# Recognition of an ABM domain protein by an antibody Fv

The target is an ABM domain-containing protein from Alphaproteobacteria. Its binding site is largely helical, with a small contribution from strands, and mixes nonpolar surface with acidic and basic side chains.

Target sequence: MICRYAFFVGTVREGMDEAMRDYVMETMLPLWRRFDGAEQVRVLFGVEQDPDGDPIPLVLAISYQDEAAMNKALESPARYEAKELLPGFFERFLDGHLLHYVMEINSFEPDRS

Starting Fv: VH: EVQLVQSGAEVKKPGASVKVSCKASGYTFTDRVMHWVRQAPGQGLEWIGGIYIGIDYTVYRRKFQGRVTMTADTSTSTVYMELSSLRSEDTAVYYCARSGGGAPIGVWGQGTLVTVSS VL: DVQVTQSPSSLSASVGDRVTITCRSSQSITDIGGDDELSWYLHKPGKAPQLLIYEASKRASGVPDRFSGSGSGTDFTLTISSLQPEDFATYYCMQGVGLIYTFGQGTKVEIK

Here is the predicted structure of the unmutated complex.
Amino acid sequence: MICRYAFFVGTVREGMDEAMRDYVMETMLPLWRRFDGAEQVRVLFGVEQDPDGDPIPLVLAISYQDEAAMNKALESPARYEAKELLPGFFERFLDGHLLHYVMEINSFEPDRS
Amino acid sequence: EVQLVQSGAEVKKPGASVKVSCKASGYTFTDRVMHWVRQAPGQGLEWIGGIYIGIDYTVYRRKFQGRVTMTADTSTSTVYMELSSLRSEDTAVYYCARSGGGAPIGVWGQGTLVTVSS
Amino acid sequence: DVQVTQSPSSLSASVGDRVTITCRSSQSITDIGGDDELSWYLHKPGKAPQLLIYEASKRASGVPDRFSGSGSGTDFTLTISSLQPEDFATYYCMQGVGLIYTFGQGTKVEIK
């Protein structure tokens, strides 16, 4: 299992936090959920961070069985539809940029004592 | 099926305004950007601007800034483009267009002829 | 603004010919994901433009295999491997990497 993380790095434009979250959940998320072969789609909104870190108000995390499944999903129609909205998203909501990281997932249950 | 149906041909005098409509159907109207493109007689395609309907945000080519206004009515799934202070050079076929097939402009309306003559 | 320039402005060809049209942008149109945001369109008088190629090299749905796109960064090519009667038209490239989109000036393909 692998996860492709999209880090939306930057400062939410003044007064736009609620509007940005609504747009993400109502318009962008339905497109992200249509990526072919995705195992799980998680939308993460920032709640707290270290004061020295770059601000990250939003992370999109989509997991896949393997790299081949991920590459196929990145060629799906929904991926291009979501990508088209990004220039307007940054212009309206976020003074920032986008970074991608692909990571291997190793999941474990916590110890319960 | 996705369809973009535009309003009919218009004849205007110099200095007037024109408002062209584009009614969309077959998809979720607020999920896409709507573009306007024109072609004057004997000329190439020229992008005018676009509207991000879901966030009510517009971008215009600098040449048209101040003369063009794009709006959307979500209750009727209709986009409007108004061009003011018309000149003879604005005579053209005007197209609305939406993203499609992975391209930022892939689905086109049928076009609206606007003729500006004195 | 990003400028895009097509070459040639016009050409004459016969059915069955291989046709090549180039498009050059004034700056890279590769987005942050590594995709080249260049599209190719076919346009005939009295009809709406038709999308042929997106992201430099990907064929739009329903577009025949004779149409292919190539290139990256600033230099792009549309190739028609064997010209058909319905292919006599004007072809446009378009860049769409940001908020402002730009068409090339067009290439008219005429029957010889």

Residues are numbered sequentially along each chain, not by an antibody scheme. Antibody residues are marked VH or VL, and the others belong to the target. All structures and mutational effects described here come from computation, not from experiment.

In the starting model, CDR-H1 and CDR-H3 meet target Glu81 and Glu84, while CDR-H2 covers the surface around Gly88. CDR-L1 faces Arg79 and Lys83, CDR-L2 lies beside Tyr80, and CDR-L3 rests on Pro87 and Glu91.

## 1. VL Asp35 to Phe

The mutant VL Asp35 to Phe has lower predicted affinity for the target than the starting design. The aspartate, in CDR-L1, forms salt bridges with target Arg79 and Lys83. Phenylalanine offers these cations a bulky ring in place of a countercharge, which probably accounts for the decline, although the mutant cannot be placed reliably on the target. The aspartate stays.

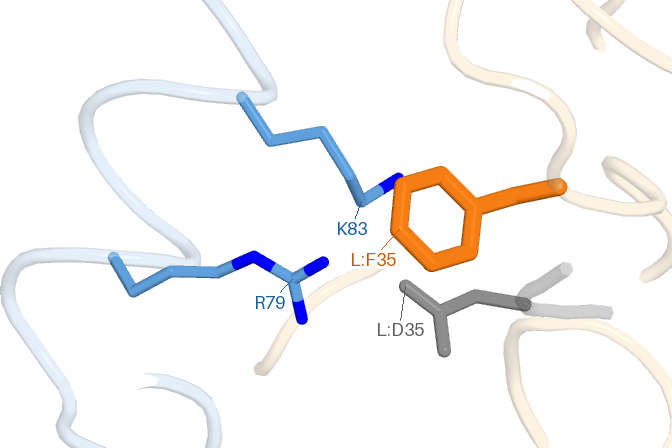
VL Asp35 to Phe is shown beside target Arg79 and Lys83, with the old side chain gray, the new one orange and target residues blue. The close-ups each come from a single predicted structure, whose polar contacts are dashed; only those that persist from model to model count as bonds in the text.

## 2. VH Gly54 to Ser and VL Lys58 to Thr

With VH Gly54 to Ser and VL Lys58 to Thr together, predicted binding suffers. The CDR-H2 glycine only grazes target Tyr23, and the CDR-L2 lysine hydrogen-bonds to Tyr80. Threonine may be too short to keep that bond, or serine may disturb a loop that relies on glycine's flexibility. The mutant's binding geometry is uncertain and the two effects cannot be separated. Neither mutation is kept.

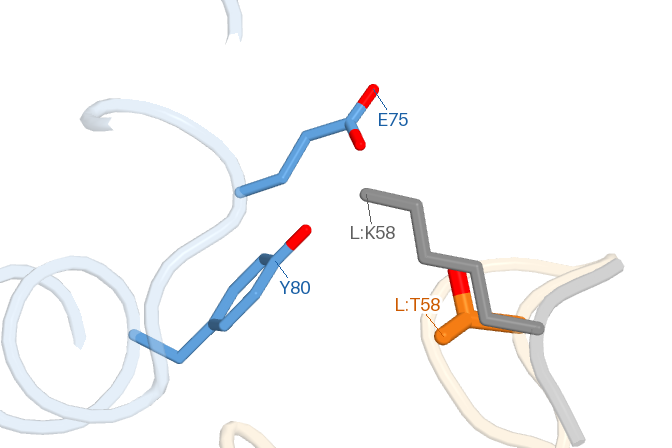
VL Lys58 to Thr is laid onto the earlier design's pose, near target Glu75 and Tyr80.

## 3. VH Asp31 to Tyr

Computed affinity following VH Asp31 to Tyr turns out higher. The CDR-H1 aspartate makes only marginal contact with target Thr27 and Leu85, whereas tyrosine lies against Thr27, Pro30 and Leu31. This helical patch is mostly nonpolar, so a broad ring plausibly suits it better than a short carboxylate that is costly to strip of water.

Elsewhere, the VH Val33 backbone gains a hydrogen bond to Glu84 and VH Ser99 meets Tyr80. VH Tyr57 loses its hydrogen bond to Glu91, and VL Tyr54 and VL Lys58 release Tyr80. The mutant becomes the best design so far, and its tyrosine is carried forward.

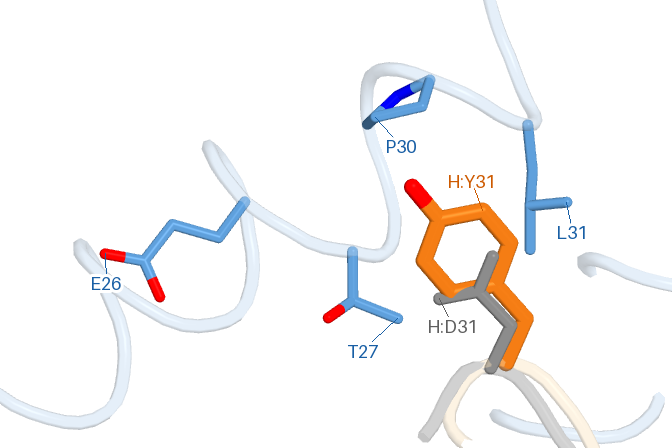
VH Asp31 to Tyr is shown with target Glu26, Thr27, Pro30 and Leu31.

## 4. VH Tyr52 to Gln

For VH Tyr52 to Gln, predicted affinity is essentially unaltered. The CDR-H2 tyrosine covers target Leu85 and Gly88 and hydrogen-bonds to the Gly88 backbone. Glutamine retains that bond and the Leu85 contact, and adds hydrogen bonds to Tyr23 and the Leu85 backbone. Other contacts shift too: VL Lys58 gains a salt bridge to Glu75, for example, while VL Leu99 leaves Glu91. The new polar contacts seem to compensate for the missing ring without surpassing it, and the tyrosine is retained.

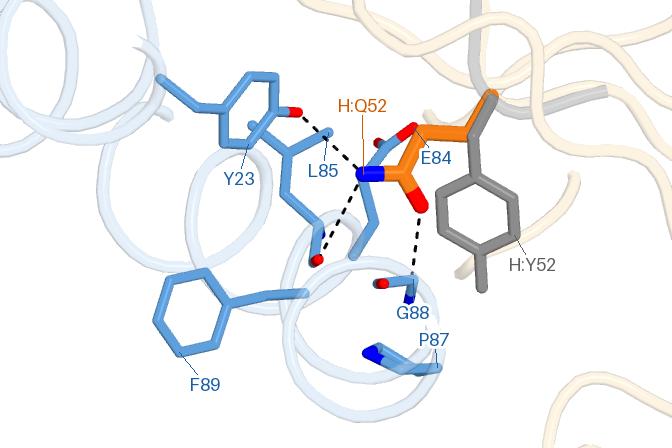
VH Tyr52 to Gln is shown among target residues including Tyr23, Leu85 and Gly88.

## 5. VL Asp35 to Glu and VL Gly98 to Ala

The mutant combining VL Asp35 to Glu and VL Gly98 to Ala has far lower predicted affinity than the best design so far. No dependable arrangement of the complex emerges. Glutamate preserves the charge that pairs with target Arg79 and Lys83, but its extra methylene could misplace the carboxylate. Alanine adds a methyl group where CDR-L3 passes close to Pro87 and could crowd the loop. Either or both may be responsible, and both are dropped.

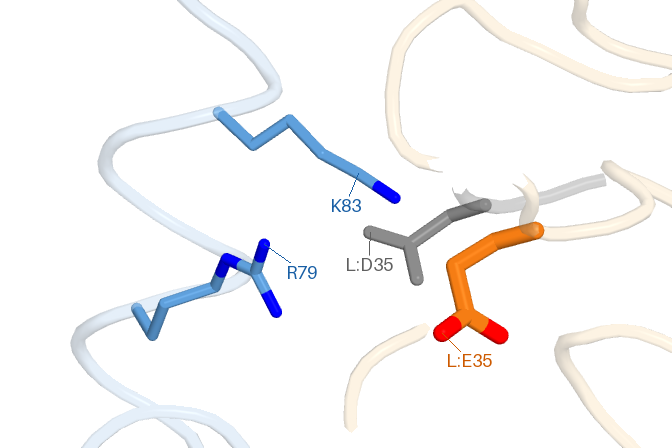
VL Asp35 to Glu is shown with target Arg79 and Lys83.

## 6. VH Ile55 to Asn

In the case of VH Ile55 to Asn, modelled binding is largely unaffected. The CDR-H2 isoleucine nestles among target Tyr23, Gly88, Arg92 and Phe93. Asparagine stays against both aromatic residues, hydrogen-bonds to the Gly88 backbone, and uses its own backbone to bond with Arg92. Meanwhile, VL Glu55 gains contact with Tyr80 and VH Ser99 loses it. A neutral side chain of similar size can apparently trade some packing for hydrogen bonds here. The isoleucine stays.

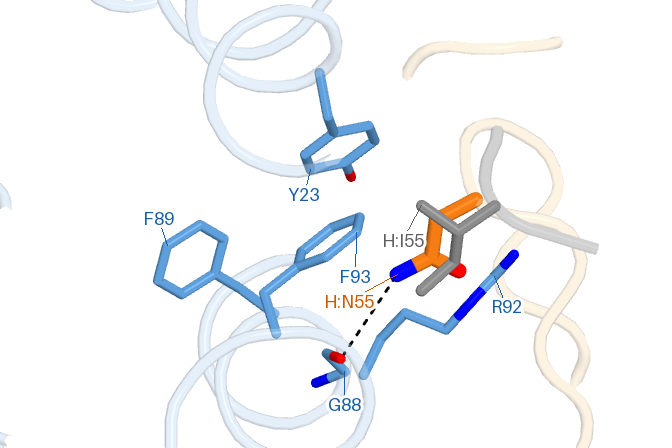
VH Ile55 to Asn is shown with target Tyr23, Gly88, Phe89, Arg92 and Phe93.

## 7. VH Ser99 to His and VH Gly101 to Trp

Predicted affinity following VH Ser99 to His and VH Gly101 to Trp turns out lower. Both positions lie in CDR-H3. The serine touches target Tyr80 and hydrogen-bonds to Glu84; histidine instead bonds to the Tyr80 backbone and presses against Tyr80, Glu81 and Glu84. The glycine has no persistent contact, and tryptophan merely brushes Pro77.

New interactions appear nearby, including a salt bridge from VH Arg98 to Glu81, but VH Tyr31 leaves Pro30 and the VH Val33 backbone loses its bond to Glu84. The added bulk may unseat CDR-H1. The pair is set aside.

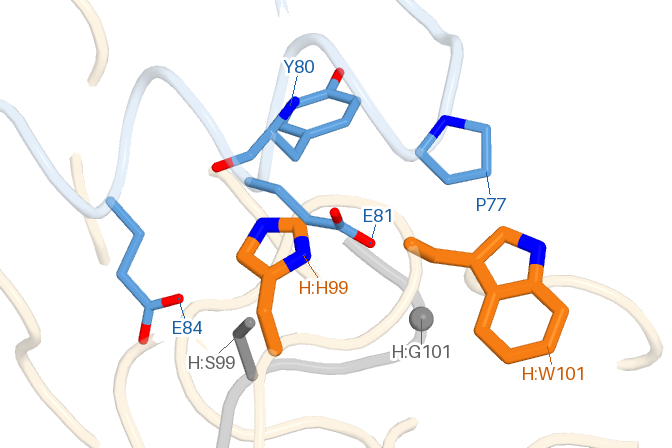
VH Ser99 to His and VH Gly101 to Trp are shown with target Pro77, Tyr80, Glu81 and Glu84.

## 8. VH Val33 to Ala

For VH Val33 to Ala, computed affinity is severely compromised. This CDR-H1 valine holds target Glu84 through both side-chain packing and a backbone hydrogen bond. Alanine could in principle keep the bond, yet the mutant has no well-defined bound orientation. The branched side chain may therefore help position the loop as well as fill space. The valine is kept.

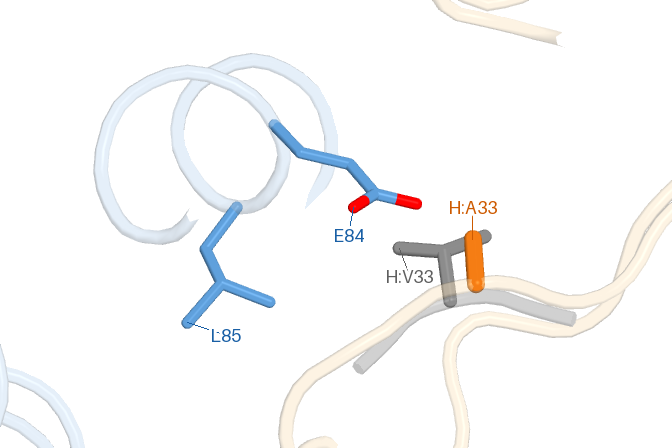
VH Val33 to Ala is shown beside target Glu84 and Leu85.

## 9. VL Gly98 to Phe

The mutant VL Gly98 to Phe has lower predicted affinity than the best design so far. The glycine skims target Pro87, and the model is too uncertain to say where phenylalanine would sit. Aromatic rings often stack well on proline, but this part of CDR-L3 may lack room for one or need a backbone conformation that favors glycine. The mutation is not kept.

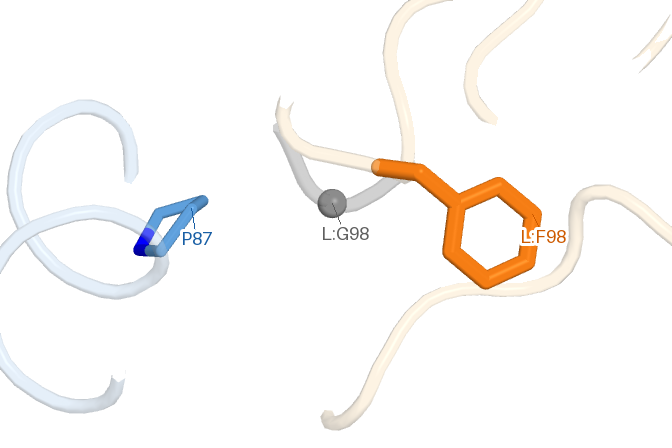
VL Gly98 to Phe is shown next to target Pro87.

## 10. VH Ile55 to Lys

With VH Ile55 to Lys, predicted binding suffers greatly. The isoleucine's contacts with target Tyr23, Gly88, Arg92 and Phe93 give way to a complex whose geometry is unresolved. Since neutral asparagine is tolerated, polarity alone is an unlikely cause. More probably, a long cationic side chain fits poorly in a partly enclosed space beside Arg92. The isoleucine remains.

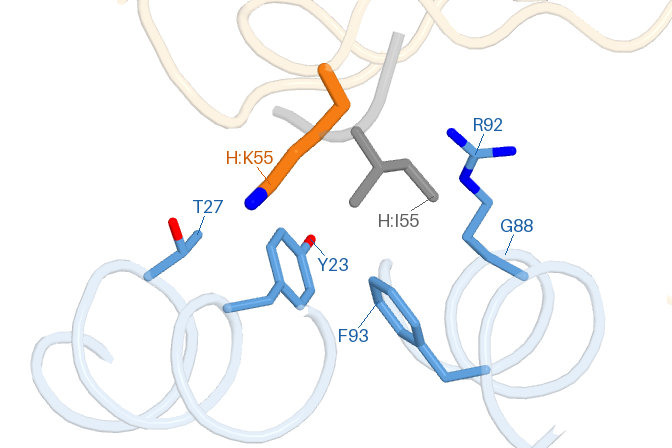
VH Ile55 to Lys is laid onto the earlier design's pose, among target Tyr23, Thr27, Gly88, Arg92 and Phe93.

## 11. VH Ile55 to Glu

Computed affinity following VH Ile55 to Glu turns out far lower. Glutamate might be expected to pair with target Arg92, but no trustworthy bound structure is obtained. With both charges disfavored, the likely explanation is the cost of burying a longer, charged side chain against Tyr23 and Phe93. This mutation is also discarded.

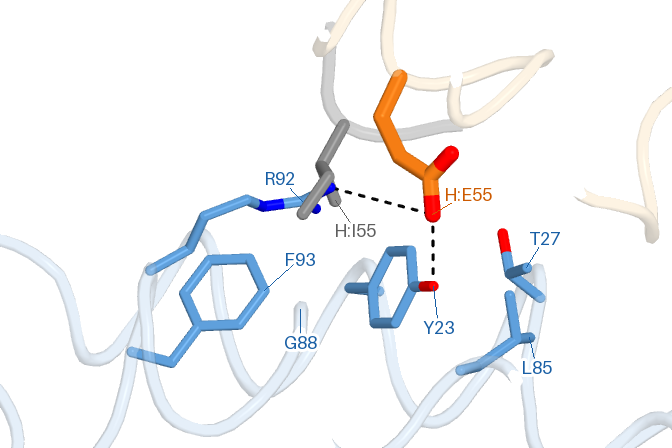
VH Ile55 to Glu is shown among target residues including Tyr23, Gly88, Arg92 and Phe93.

## 12. VH Tyr52 to Asn

For VH Tyr52 to Asn, predicted affinity is badly compromised. The mutant's contacts cannot be assigned with confidence, but glutamine offers a useful comparison. Both tyrosine and glutamine reach target Leu85 and the Gly88 backbone. Asparagine, one methylene shorter than glutamine, may give up the ring without reaching the partners that would compensate. The tyrosine stays.

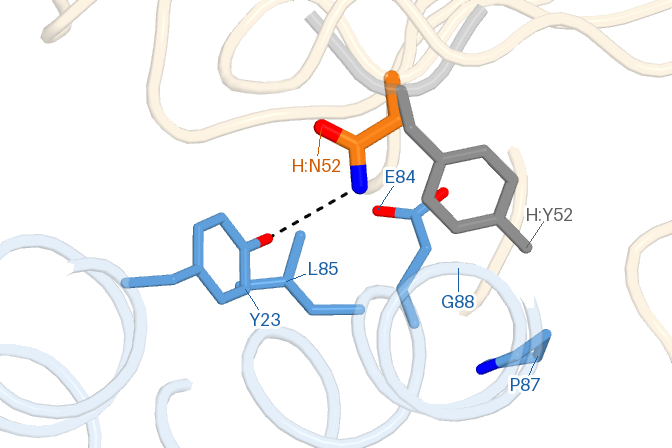
VH Tyr52 to Asn is shown with target Tyr23, Glu84, Leu85, Pro87 and Gly88.

## 13. VL Ile32 to Leu

The mutant VL Ile32 to Leu is similar in predicted affinity to the best design so far. The CDR-L1 isoleucine leans on Leu98 in a target strand, whereas leucine finds no lasting partner. VH Ser99 also loses contact with Tyr80. Neither contact appears to contribute much, and the mutation is not adopted.

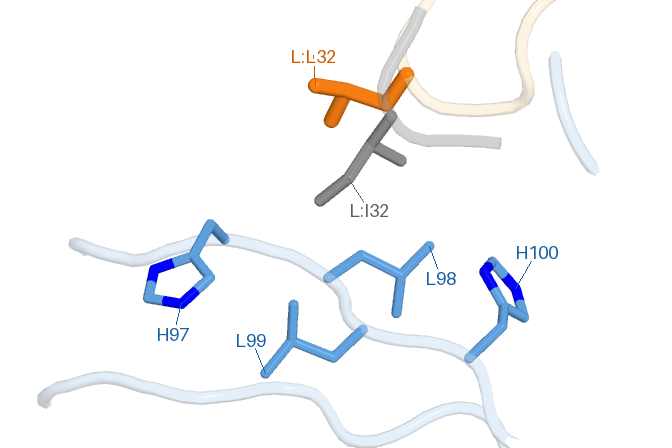
VL Ile32 to Leu is shown beside target His97, Leu98, Leu99 and His100.

## 14. VL Ile32 to Tyr

In the case of VL Ile32 to Tyr, predicted binding improves. Tyrosine keeps the contact with target Leu98 and extends to Leu86, spanning strand and helix. Its ring probably covers nonpolar surface beyond the reach of isoleucine or leucine. VH Tyr57 also regains its hydrogen bond to Glu91 and settles against Arg92, while VH Ser99 leaves Tyr80. This mutant, which also carries VH Tyr31, becomes the best design so far.

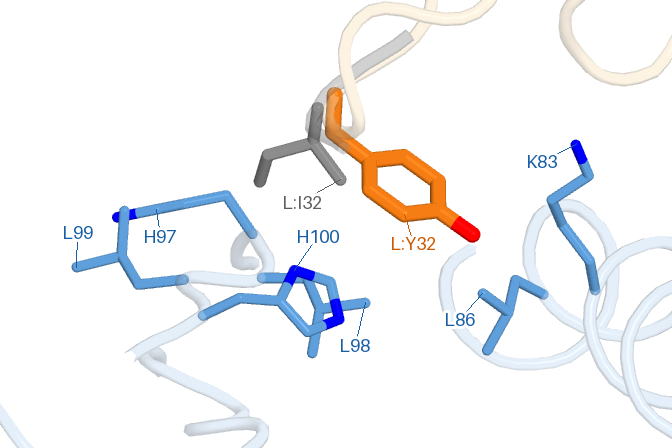
VL Ile32 to Tyr is shown among target residues including Lys83, Leu86, Leu98 and His100.

## 15. VH Ser99 to His

Modelled affinity following VH Ser99 to His alone turns out lower. Histidine rests against target Tyr80 and Glu84 but forfeits the serine's hydrogen bond to Glu84. The extra contact apparently does not repay the cost of fitting a ring against that carboxylate. Histidine is thus disfavored even without the tryptophan of mutant 7, and it is not kept.

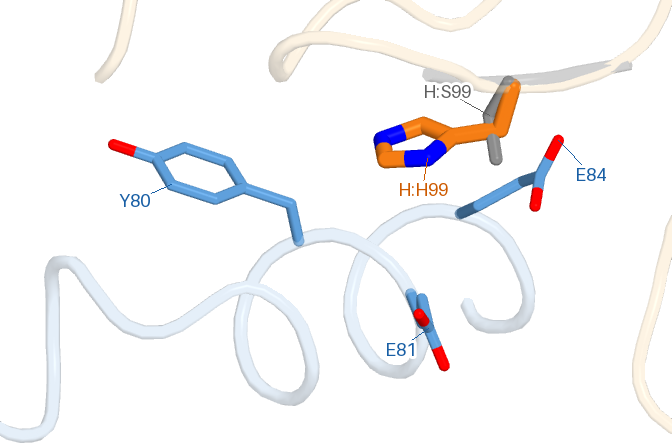
VH Ser99 to His is shown with target Tyr80, Glu81 and Glu84.

## 16. VH Ser99 to Gly and VL Gly33 to Glu

For VH Ser99 to Gly with VL Gly33 to Glu, predicted affinity is greatly improved. VL Gly33, in CDR-L1, has no stable contact with the target. The glutamate forms salt bridges with Arg4 and Arg79, hydrogen-bonds to His100 and lies along Lys83, placing a negative charge in distinctly basic surroundings.

In CDR-H3, glycine gives up the serine's hydrogen bond and scarcely meets Glu84. That bond is dispensable here, which hints that histidine's difficulty is bulk. The glutamate is the more obvious source of the gain, but neither mutation is examined alone, so the credit belongs to the pair. Both are kept.

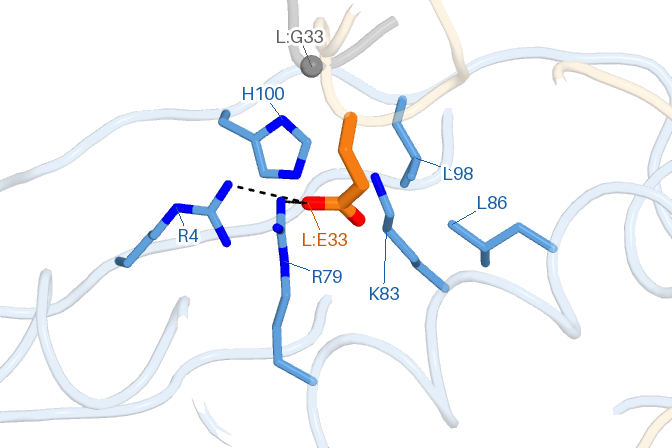
VL Gly33 to Glu is shown among target residues including Arg4, Arg79, Lys83 and His100.

## What the target favors

Mutant 16 is the best design overall, with a confidently modelled interface and far better predicted binding than the start. It carries VH Asp31 to Tyr, VH Ser99 to Gly, VL Ile32 to Tyr and VL Gly33 to Glu.

Final Fv: VH: EVQLVQSGAEVKKPGASVKVSCKASGYTFTYRVMHWVRQAPGQGLEWIGGIYIGIDYTVYRRKFQGRVTMTADTSTSTVYMELSSLRSEDTAVYYCARGGGGAPIGVWGQGTLVTVSS VL: DVQVTQSPSSLSASVGDRVTITCRSSQSITDYEGDDELSWYLHKPGKAPQLLIYEASKRASGVPDRFSGSGSGTDFTLTISSLQPEDFATYYCMQGVGLIYTFGQGTKVEIK

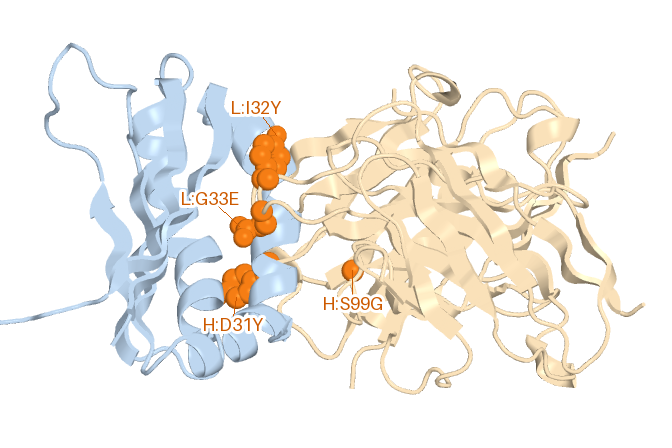
The whole final complex is shown with the target pale blue, the antibody pale orange and the side chains that differ from the start as orange spheres.

The predictions favor an acidic light chain opposite the target's basic patch. VL Asp31, VL Glu33, VL Asp35, VL Glu37 and VL Glu55 collectively engage Arg4, Arg79 and Lys83. On the heavy chain the charges reverse: VH Arg32 pairs with target Glu81 and Glu84, beside a branched VH Val33 that also holds Glu84.

Aromatic rings are favored on the nonpolar patches, with VH Tyr31 against Thr27, Pro30 and Leu31, and VL Tyr32 against Leu86, Pro87, Phe90 and Leu98. In CDR-H2, VH position 52 appears to need the reach of tyrosine or glutamine, and VH position 55 a compact, neutral residue such as isoleucine or asparagine.

The predictions disfavor either charge at VH 55, alanine at VH 33, asparagine at VH 52, and a ring in place of the carboxylate at VL 35. VH 99 and VL 98 are best left small, since a bulkier side chain at either lowers predicted affinity, even where it touches more of the target.